Target, a corrinoid adenosyltransferase from candidate-phyla bacteria: MFKVYTKQGDNGFTLLPKISKKISKSDLVFEVLGTFDELGVCLGFLHTARLNDVKKVSIEVQKDLLSLGSLIISQGKISDATRKNWEKRVKELEEVIDYFQAKTDSIQSFILPGGCRESAFLHLSRVTCRRLERLVVRYIKKKKDMVFVVKYLNRLSDLLFVMARYVNKKLGFKDLIWENKA

Starting antibody Fv, with heavy (HC) and light (LC) variable domains: VH: QVQLVQSGAEVKKPGASVKVSCKASGYDFISYNLSWVRQAPGQGIEWMGWISPSFYLINYAQKVQGRVTMTTDRSTSTAYMDLRSLRSDDTAVYYCARLPFFGGDSEDEEEYEDVWGQGTTVTVSS VL: DVVMTQSPLSLPVTLGQPASISCRSSQSLLHSNGNLFLNWFQQRPGQSPRRLIYKASNRSSGVPDRFSGSGSGTDFTLKISRVEAEDVGFYYCMQALSLSSTFGGGTKVEIK

Predicted structure:
């Protein structure tokens, strides 16, 4: 039976699942994992989305985030097959972005994040995703075999933006345009 | 070996329905979108729609919207196209195809090669 | 929908001579990533279509170098530098940029 607590956590280190050694970057790794979890929770609000395509995409992204979170903390090298599969997944995400983008109007102004509740949660997820991307960049540093994780998160923030625009259009809410008037 | 194998030819009367199957093998079915097109005798190619098995996204051509349902079965790696309220101008060869079609941001388009089914002839006559 | 217009509709050619097929789209096929999303397909008699060219100018794997594509914005061309007997069939352009892909009306290439 796995112990609920250990004394190793009391001195600023903790045991991660399937890790037999303390990690010298333990504070950053916990910020990364916590932010992966936070983003997944944000997307959970979309399980009751009024648009089925938004709901289904959000669920599949949550599954991807669980897999990426587990992968990024692994200590071994990433196999070529795993890397190629995730690079293909990034390409699929680009196709999903184009799907939603084709169903929205062009916009050349800043918008105030908001509108319907689904749009608000998608924007919350977007800015959380952008924070996670910054944390992952710091965590992986120059590990080129994990660049696909950064690419995924970068595309995901774009996806969340176009989905937020899409739900407002489809549900009859307008994006509020902000203009900087002196 | 990547291939798409379609169900056999169908002869239908006007007002009936047809369901064409497309079984994929040799690749990860859910990782690629699938398109349906048709080609009437002596005519060009008409796009009917596509489906994303991975994200459960579907898009139908406007001309057939309301009469077509496209589905997938991940467990058998099979796609289906169900066309209802058949008319004589639905007589065509129906193809499933794995096509690159949105454009995306990736530069590795050659890894996304097209794969075509052999075609399914559907004849609608009284 | 993006309308794709091909010309000519019929192209009789002499073996060993060049051939050229034009395709025009009703709107620009330039994606925000800088790529032109125009494909060319070949359909030989009795066969399924096969992609020849993607992103306006890139040959698909296994396509002979006598096939080339070019174009910009809304105007695209497929060229065959020296027509061979196996090139008989129909050629289609297809836009791959929008949600609803569309094909050109096709060009029949036949030996004369």
């Amino acid at each position: 039976m796995f112990k609920v607590y250990t004394k190793q956590g009391d001195n600023g280190f903790t045991l991660l699942p399937k890790i037999s050694k303390k990690i010298s970057k333990s504070d950053l790794v916990f910020e990364v994992l916590g932010t992966f979890d936070e983003l997944g929770v944000c997307l959970g609000f979309l399980h009751t989305a009024r648009l089925n395509d938004v709901k289904k995409v959000s669920i599949e992204v949550q599954k991807d985030l669980l897999s990426l979170g587990s992968l990024i903390i692994s200590q071994g090298k990433i196999s070529d097959a795993t890397r190629k599969n995730w690079e293909k997944r990034v390409k699929e995400l680009e196709e999903v972005i184009d799907y939603f983008q084709a169903k929205t109007d062009s916009i050349q102004s800043f918008i105030l994040p908001g509108g319907c509740r689904e749009s608000a949660f998608l924007h919350l997820s977007r800015v959380t995703c952008r924070r996670l991307e910054r944390l992952v960049v710091r965590y992986i540093k120059k590990k080129k075999d994990m660049v696909f994780v950064v690419k995924y998160l970068n595309r995901l923030s774009d996806l969340l933006f176009v989905m937020a625009r899409y739900v407002n259009k489809k549900l009859g809410f307008k994006d509020l345009i902000w203009e900087n008037k002196a | 070996q990547v291939q798409l194998v379609q169900s056999g030819a169908e002869v239908k009367k006007p007002g009936a329905s047809v369901k064409v199957s497309c079984k994929a093998s040799g690749y990860d079915f859910i990782s690629y979108n699938l398109s349906w097109v048709r080609q009437a005798p002596g005519q060009g190619i008409e796009w009917m729609g596509w489906i994303s098995p991975s994200f459960y996204l579907i898009n139908y051509a406007q001309k057939v919207q309301g009469r077509v349902t496209m589905t997938t079965d991940r467990s058998t790696s099979t796609a289906y196209m169900d066309l209802r309220s058949l008319r004589s101008d639905d007589t065509a060869v129906y193809y499933c195809a794995r096509l690159p079609f949105f454009g995306g941001d990736s530069e590795d388009e050659e890894e996304y090669e097209d794969v075509w089914g052999q075609g399914t002839t559907v004849t609608v006559s009284s | 929908d993006v309308v794709m217009t091909q010309s000519p509709l019929s192209l009789p050619v002499t073996l060993g001579q060049p051939a050229s097929i034009s395709c025009r789209s009703s709107q620009s096929l330039l994606h925000s990533n800088g790529n032109l999303f125009l494909n060319w397909f070949q359909q030989r008699p009795g066969q399924s279509p096969r992609r020849l060219i993607y992103k306006a100018s890139n040959r698909s794997s296994g396509v002979p170098d006598r096939f080339s594509g070019s174009g910009s914005g809304t105007d695209f061309t497929l060229k065959i530098s020296r027509v061979e007997a196996e090139d008989v069939g129909f050629y289609y352009c297809m836009q791959a940029l929008s949600l609803s892909s569309t094909f050109g009306g096709g060009t029949k290439v036949e030996i004369k």

The site was a helical surface spanning Asp53 to Asp64 and Asn85 to Lys103 of the target, with charged, aliphatic and aromatic side chains. Numbering is sequential along each chain, and residues without an HC or LC label belong to the target. All structures and outcomes here were predicted by a model, and none was checked by experiment. Each mutant was made from the best design so far and compared with it.

The first mutant was HC S31N+Y32F, at two CDR-H1 residues that rested against Lys88. Predicted affinity decreased sharply, and no reliable binding pose emerged. Either the larger amide or the missing hydroxyl may have been responsible.

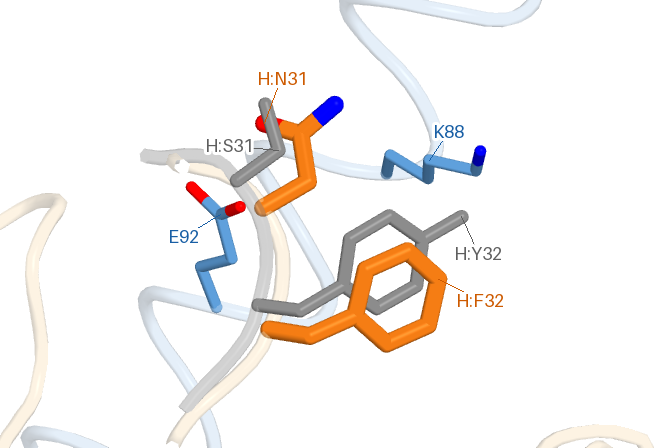
HC S31N+Y32F near Lys88 and Glu92, with old side chains in gray, new ones in orange and target residues in blue. Here and below, any dashes link polar atoms that lie close in one sampled model; the text follows the consensus of the predictions, so the two can differ.

HC L57N replaced a CDR-H2 leucine that lay against Asp53, Val57, Val96 and Tyr99. A large decrease in predicted affinity followed, with no dependable pose. Asparagine is close to leucine in size, so the likely cost was placing a polar amide against a mostly nonpolar patch.

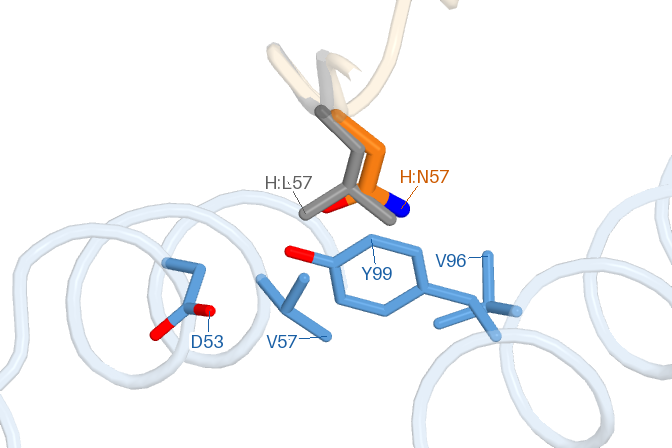
HC L57N, laid onto the earlier design's pose, with Asp53, Val57, Val96 and Tyr99.

In HC F55M + LC L99F, the original phenylalanine sat among Val57, Glu60, Arg89, Glu92, Leu93 and Val96, while the leucine touched Tyr99, Ala102 and Lys103. Predicted affinity decreased greatly, and the complex could not be modelled with confidence. Flexible methionine may have filled the hollow less well than a flat ring, although the LC mutation could also have contributed.

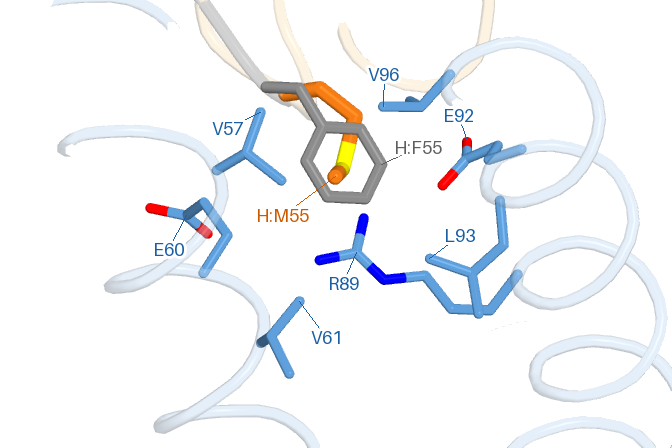
HC F55M among Val57, Glu60, Arg89, Glu92, Leu93 and Val96.

HC S54V+F102Y altered a serine hydrogen-bonded to Arg89 and Glu92 and a CDR-H3 phenylalanine lying against Glu95, Asp98 and Tyr99. The pair decreased predicted affinity steeply and left the pose uncertain. Branched valine may have crowded its neighbors, but its effect could not be separated from that of the tyrosine.

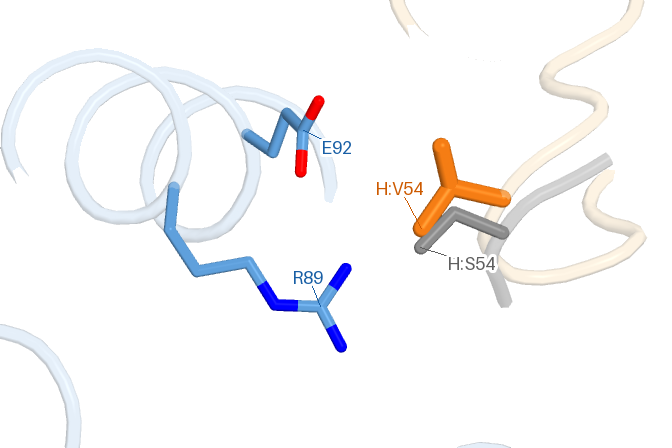
HC S54V beside Arg89 and Glu92.

HC F102K changed that same phenylalanine, next to Glu95, Asp98 and Tyr99, on its own. Predicted affinity increased greatly, and this became the best design so far. The lysine formed a salt bridge with Asp98, and its backbone hydrogen-bonded to Glu95. A positive charge probably suited this acidic stretch better than an aromatic ring did. Elsewhere, HC Asn59 gained contacts with Tyr99 and Lys103, and HC Asp105 no longer sat close to the like-charged Glu94. The hydrogen bond from LC His31 to Asp98 was lost, as was the contact of LC Leu99 with Lys103.

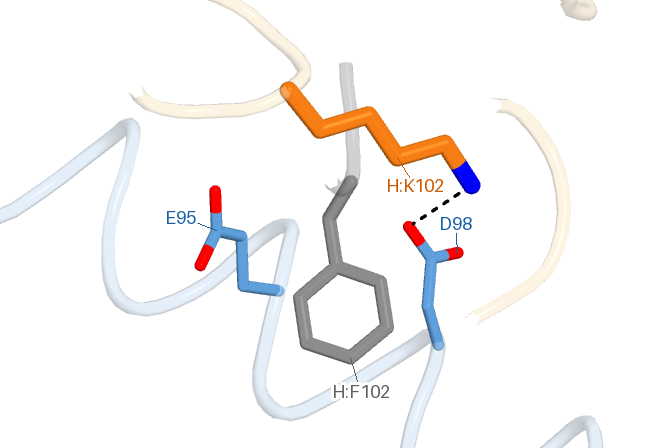
HC F102K with Glu95 and Asp98, the old binder laid onto the new pose.

HC N33Y enlarged a residue that now only grazed Glu95. The result was a large decrease in predicted affinity. The tyrosine did pack against Glu95, but HC Asn59 lost Tyr99 and Lys103, and HC Phe101 lost Lys88. The bulky ring apparently made one contact by displacing others.

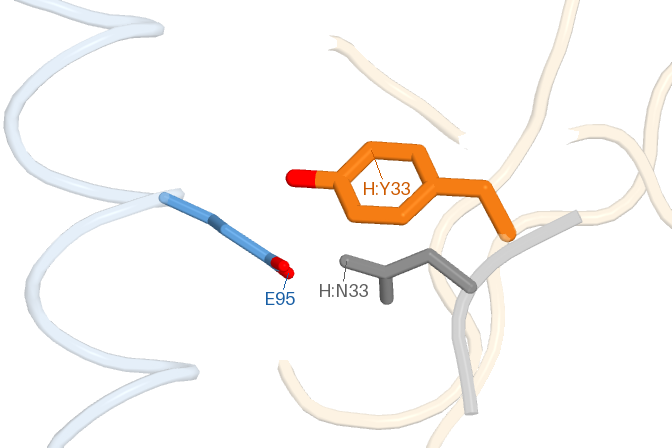
HC N33Y beside Glu95.

HC L57S returned to the leucine covering Asp53, Val57, Val96 and Tyr99. Predicted affinity decreased sharply, and no credible pose was found. Serine, like asparagine, presumably lacked the hydrocarbon surface needed to cover the valines.

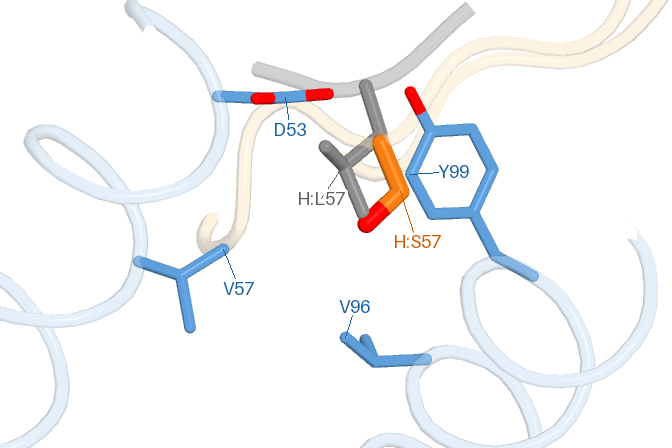
HC L57S with Asp53, Val57, Val96 and Tyr99.

HC W50F+Y56V shrank two aromatic residues, the tryptophan against Tyr99 and the tyrosine against Lys56 and Glu60. This decreased predicted affinity greatly and gave no trustworthy pose. The smaller side chains may have fallen short of their partners, though neither mutation was tried alone.

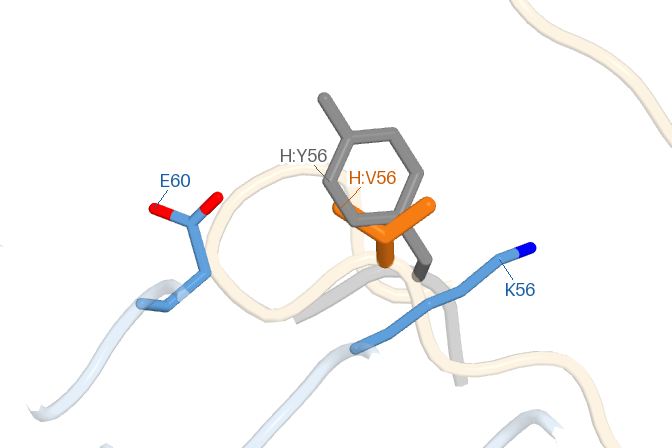
HC Y56V near Lys56 and Glu60.

HC D105S removed a charge from a residue in only marginal contact with Lys91. Predicted affinity decreased. The serine just reached Glu94, HC Arg74 gained a salt bridge with Glu60, and LC Leu99 regained Lys103. However, the same HC Asn59 and HC Phe101 contacts disappeared as with HC N33Y, suggesting that the aspartate had helped position the binder indirectly.

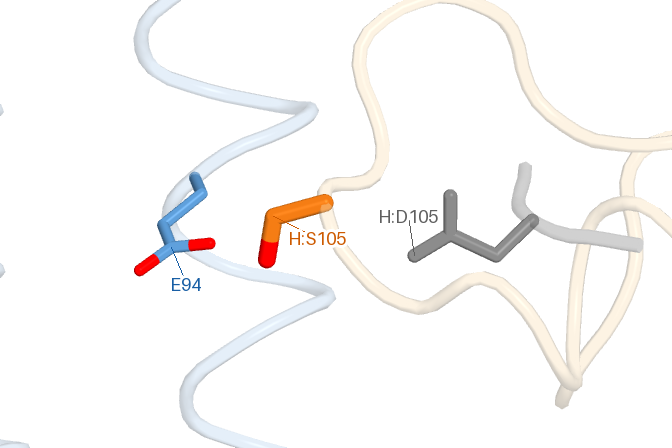
HC D105S near Glu94, the old binder laid onto the new pose.

HC S31Q+G103Y lengthened two small residues, the serine at the fringe of Lys88 and Glu92 and the glycine at the fringe of Lys91 and Glu94. Predicted affinity increased, and both mutations were carried forward. The glutamine hydrogen-bonded to Asn85 and Lys88, while the tyrosine lay against Glu94 and Asp98 and hydrogen-bonded to the latter. Although HC Phe101 lost contact with Glu95, the longer side chains seemed to reach polar partners that had been too distant.

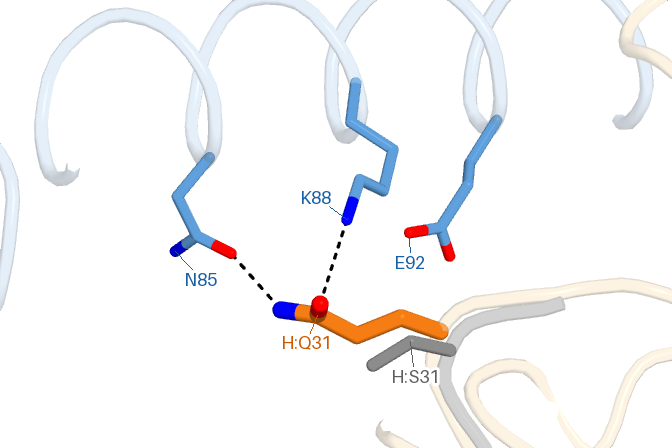
HC S31Q with Asn85, Lys88 and Glu92.

HC F55N + LC L99R put polar groups in place of the phenylalanine nestled by Val57, Leu93 and Val96 and the leucine on Tyr99. The decrease in predicted affinity was large, and the pose could not be established. Lost hydrophobic packing was a plausible cause at either position.

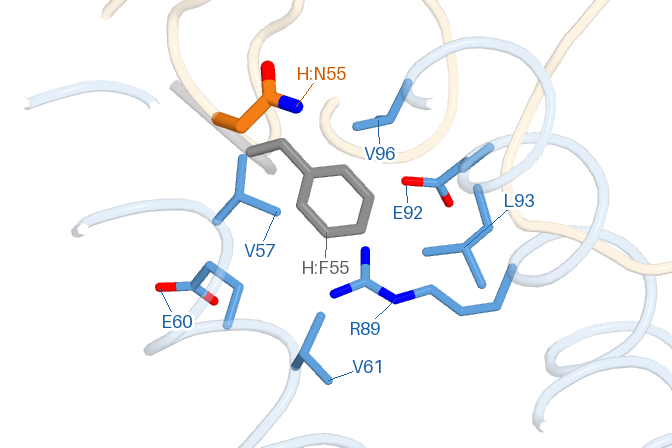
HC F55N, laid onto the earlier design's pose, with Val57, Glu60, Arg89, Glu92, Leu93 and Val96.

HC I30T changed an isoleucine that scarcely reached Glu92. Predicted affinity was essentially unchanged, and the mutant was not kept. The threonine was just as peripheral, which probably explains why it mattered so little.

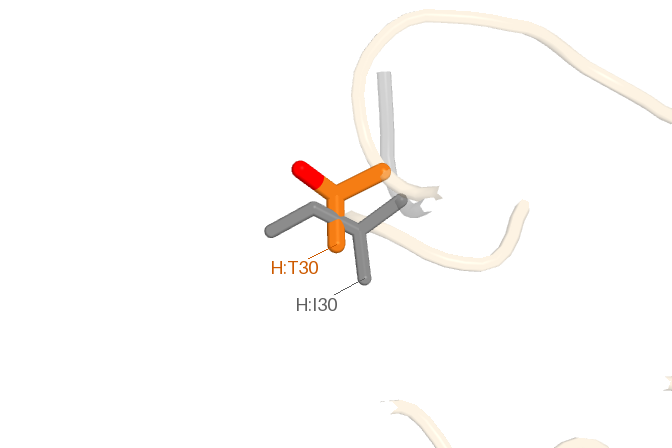
HC I30T, with no target residue near enough to be drawn.

HC I30T+S54G combined that mutation with removal of the serine side chain that hydrogen-bonded to Arg89 and Glu92. Predicted affinity increased, making this the best design so far. The glycine hydrogen-bonded to Arg89 through its backbone, and the framework residue HC Arg74 formed a salt bridge with Glu60, albeit near the like-charged Lys63. Because HC I30T alone had been neutral, the glycine was the likelier source of the gain. It may have let the loop settle closer, which would also fit the poor result of the mutant with valine here.

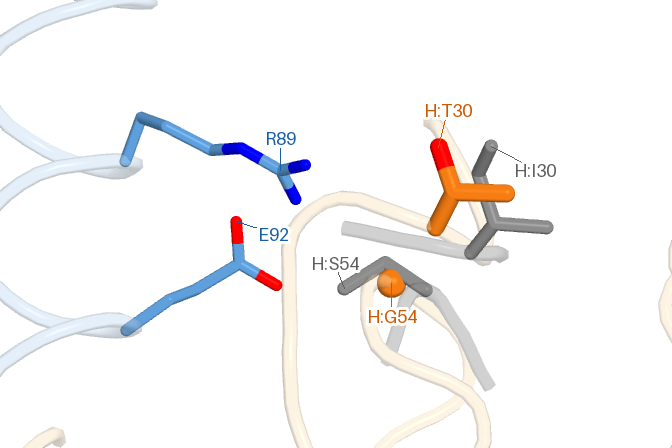
HC I30T+S54G near Arg89 and Glu92.

HC F55L+L57F exchanged the two side chains that shared the patch around Val57 and Val96. Predicted affinity decreased greatly. The antibody adopted a different pose, with HC Leu55 against Asp53, Tyr99 and Phe100, and HC Phe57 against Lys56 and Glu60. The composition had not changed, so the patch appeared to need the right shape at each position as well as hydrophobicity.

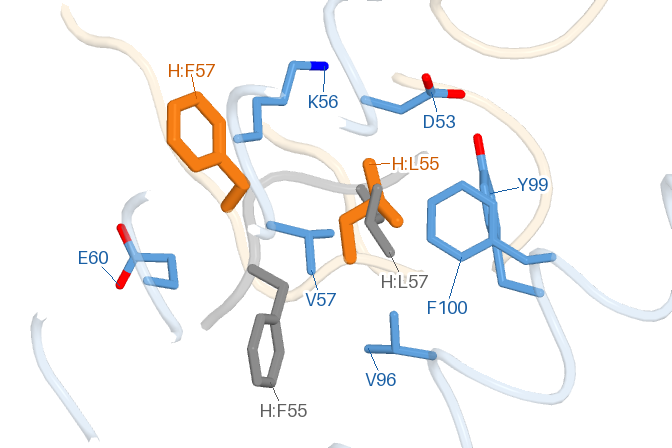
HC F55L+L57F with Asp53, Lys56, Val57, Glu60, Val96, Tyr99 and Phe100.

HC E110D shortened a CDR-H3 glutamate that formed a salt bridge with Lys88. Predicted affinity stayed about level, and the glutamate was retained. The aspartate paired with Lys91 instead, while HC Glu111 lost its own bridge to that lysine. The acidic loop seemed able to change partners at little cost.

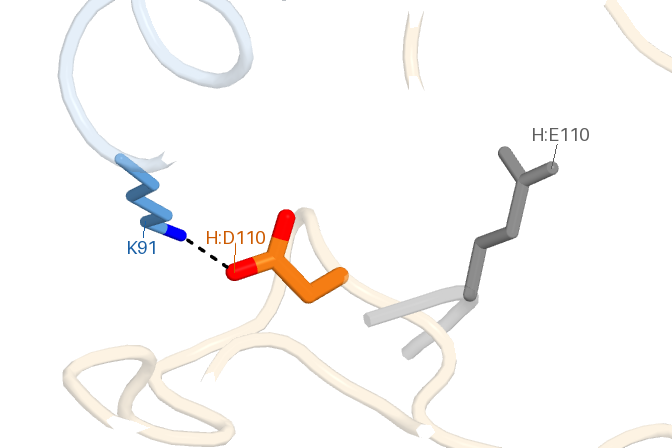
HC E110D beside Lys91, the old binder laid onto the new pose.

HC Y103G removed the ring that lay against Glu94 and hydrogen-bonded to Asp98. This reversion decreased predicted affinity. The glycine only brushed Lys91, and the restored contact of HC Phe101 with Glu95 apparently did not compensate. The result isolated a benefit from the tyrosine, whereas that of HC Gln31 remained unresolved.

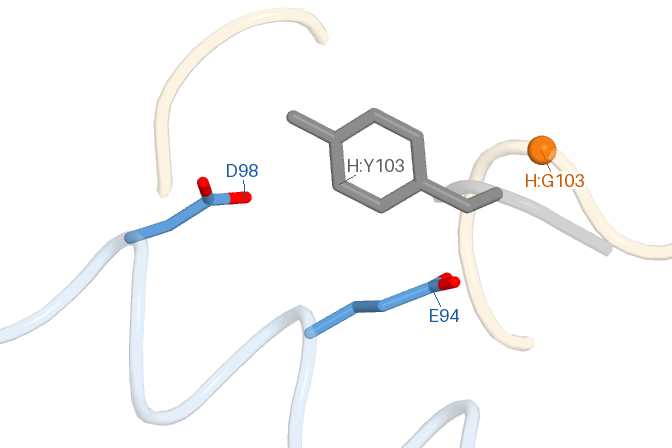
HC Y103G with Glu94 and Asp98.

HC I58A+P100T changed two residues that made only glancing contact with Tyr99 and Glu95, respectively. There was no appreciable change in predicted affinity, and neither mutation was kept. Both new residues remained marginal, and LC Leu99 picked up a contact with Ala102, to little apparent effect.

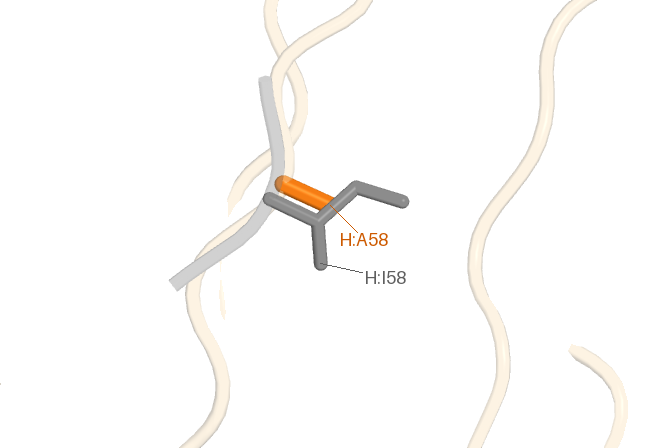
HC I58A, with no target residue within drawing range.

The best design overall carried HC I30T+S31Q+S54G+F102K+G103Y. Its interface was modelled with confidence, and its predicted affinity was far higher than that of the starting antibody.

Final sequence: VH: QVQLVQSGAEVKKPGASVKVSCKASGYDFTQYNLSWVRQAPGQGIEWMGWISPGFYLINYAQKVQGRVTMTTDRSTSTAYMDLRSLRSDDTAVYYCARLPFKYGDSEDEEEYEDVWGQGTTVTVSS VL: DVVMTQSPLSLPVTLGQPASISCRSSQSLLHSNGNLFLNWFQQRPGQSPRRLIYKASNRSSGVPDRFSGSGSGTDFTLKISRVEAEDVGFYYCMQALSLSSTFGGGTKVEIK

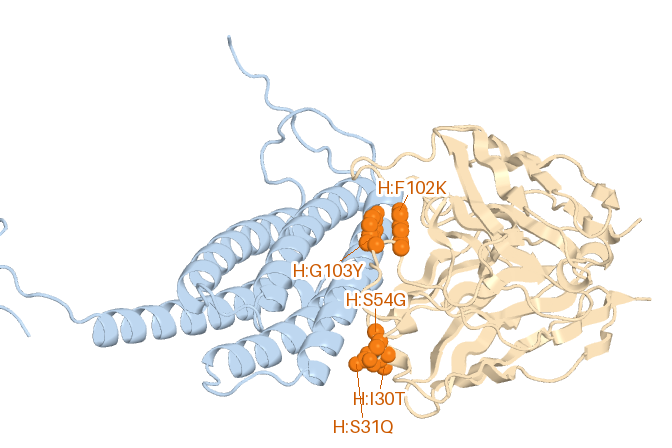
The final complex, with the target in pale blue, the binder in pale orange and the mutated side chains as orange spheres.

For this target, the predictions favored a closely fitted hydrophobic center with polar partners around it. HC Phe55 and HC Leu57 covered the patch formed by Val57, Leu93, Val96 and Tyr99, flanked by HC Trp50, HC Tyr56 and LC Leu99. Every mutant that altered one of these five lost much predicted affinity, although only HC Leu57 was tested alone. The acidic stretch of Glu94, Glu95 and Asp98 was best met by a positive side chain at HC position 102 and a hydrogen-bonding aromatic ring at HC position 103. Glycine was favored at HC position 54, facing Arg89, and acidic residues at HC positions 110 and 111 complemented Lys88 and Lys91. The predictions argued against a polar residue at HC position 57, exchanging the central phenylalanine and leucine, adding a bulky ring at HC position 33, or replacing HC Asp105 with serine.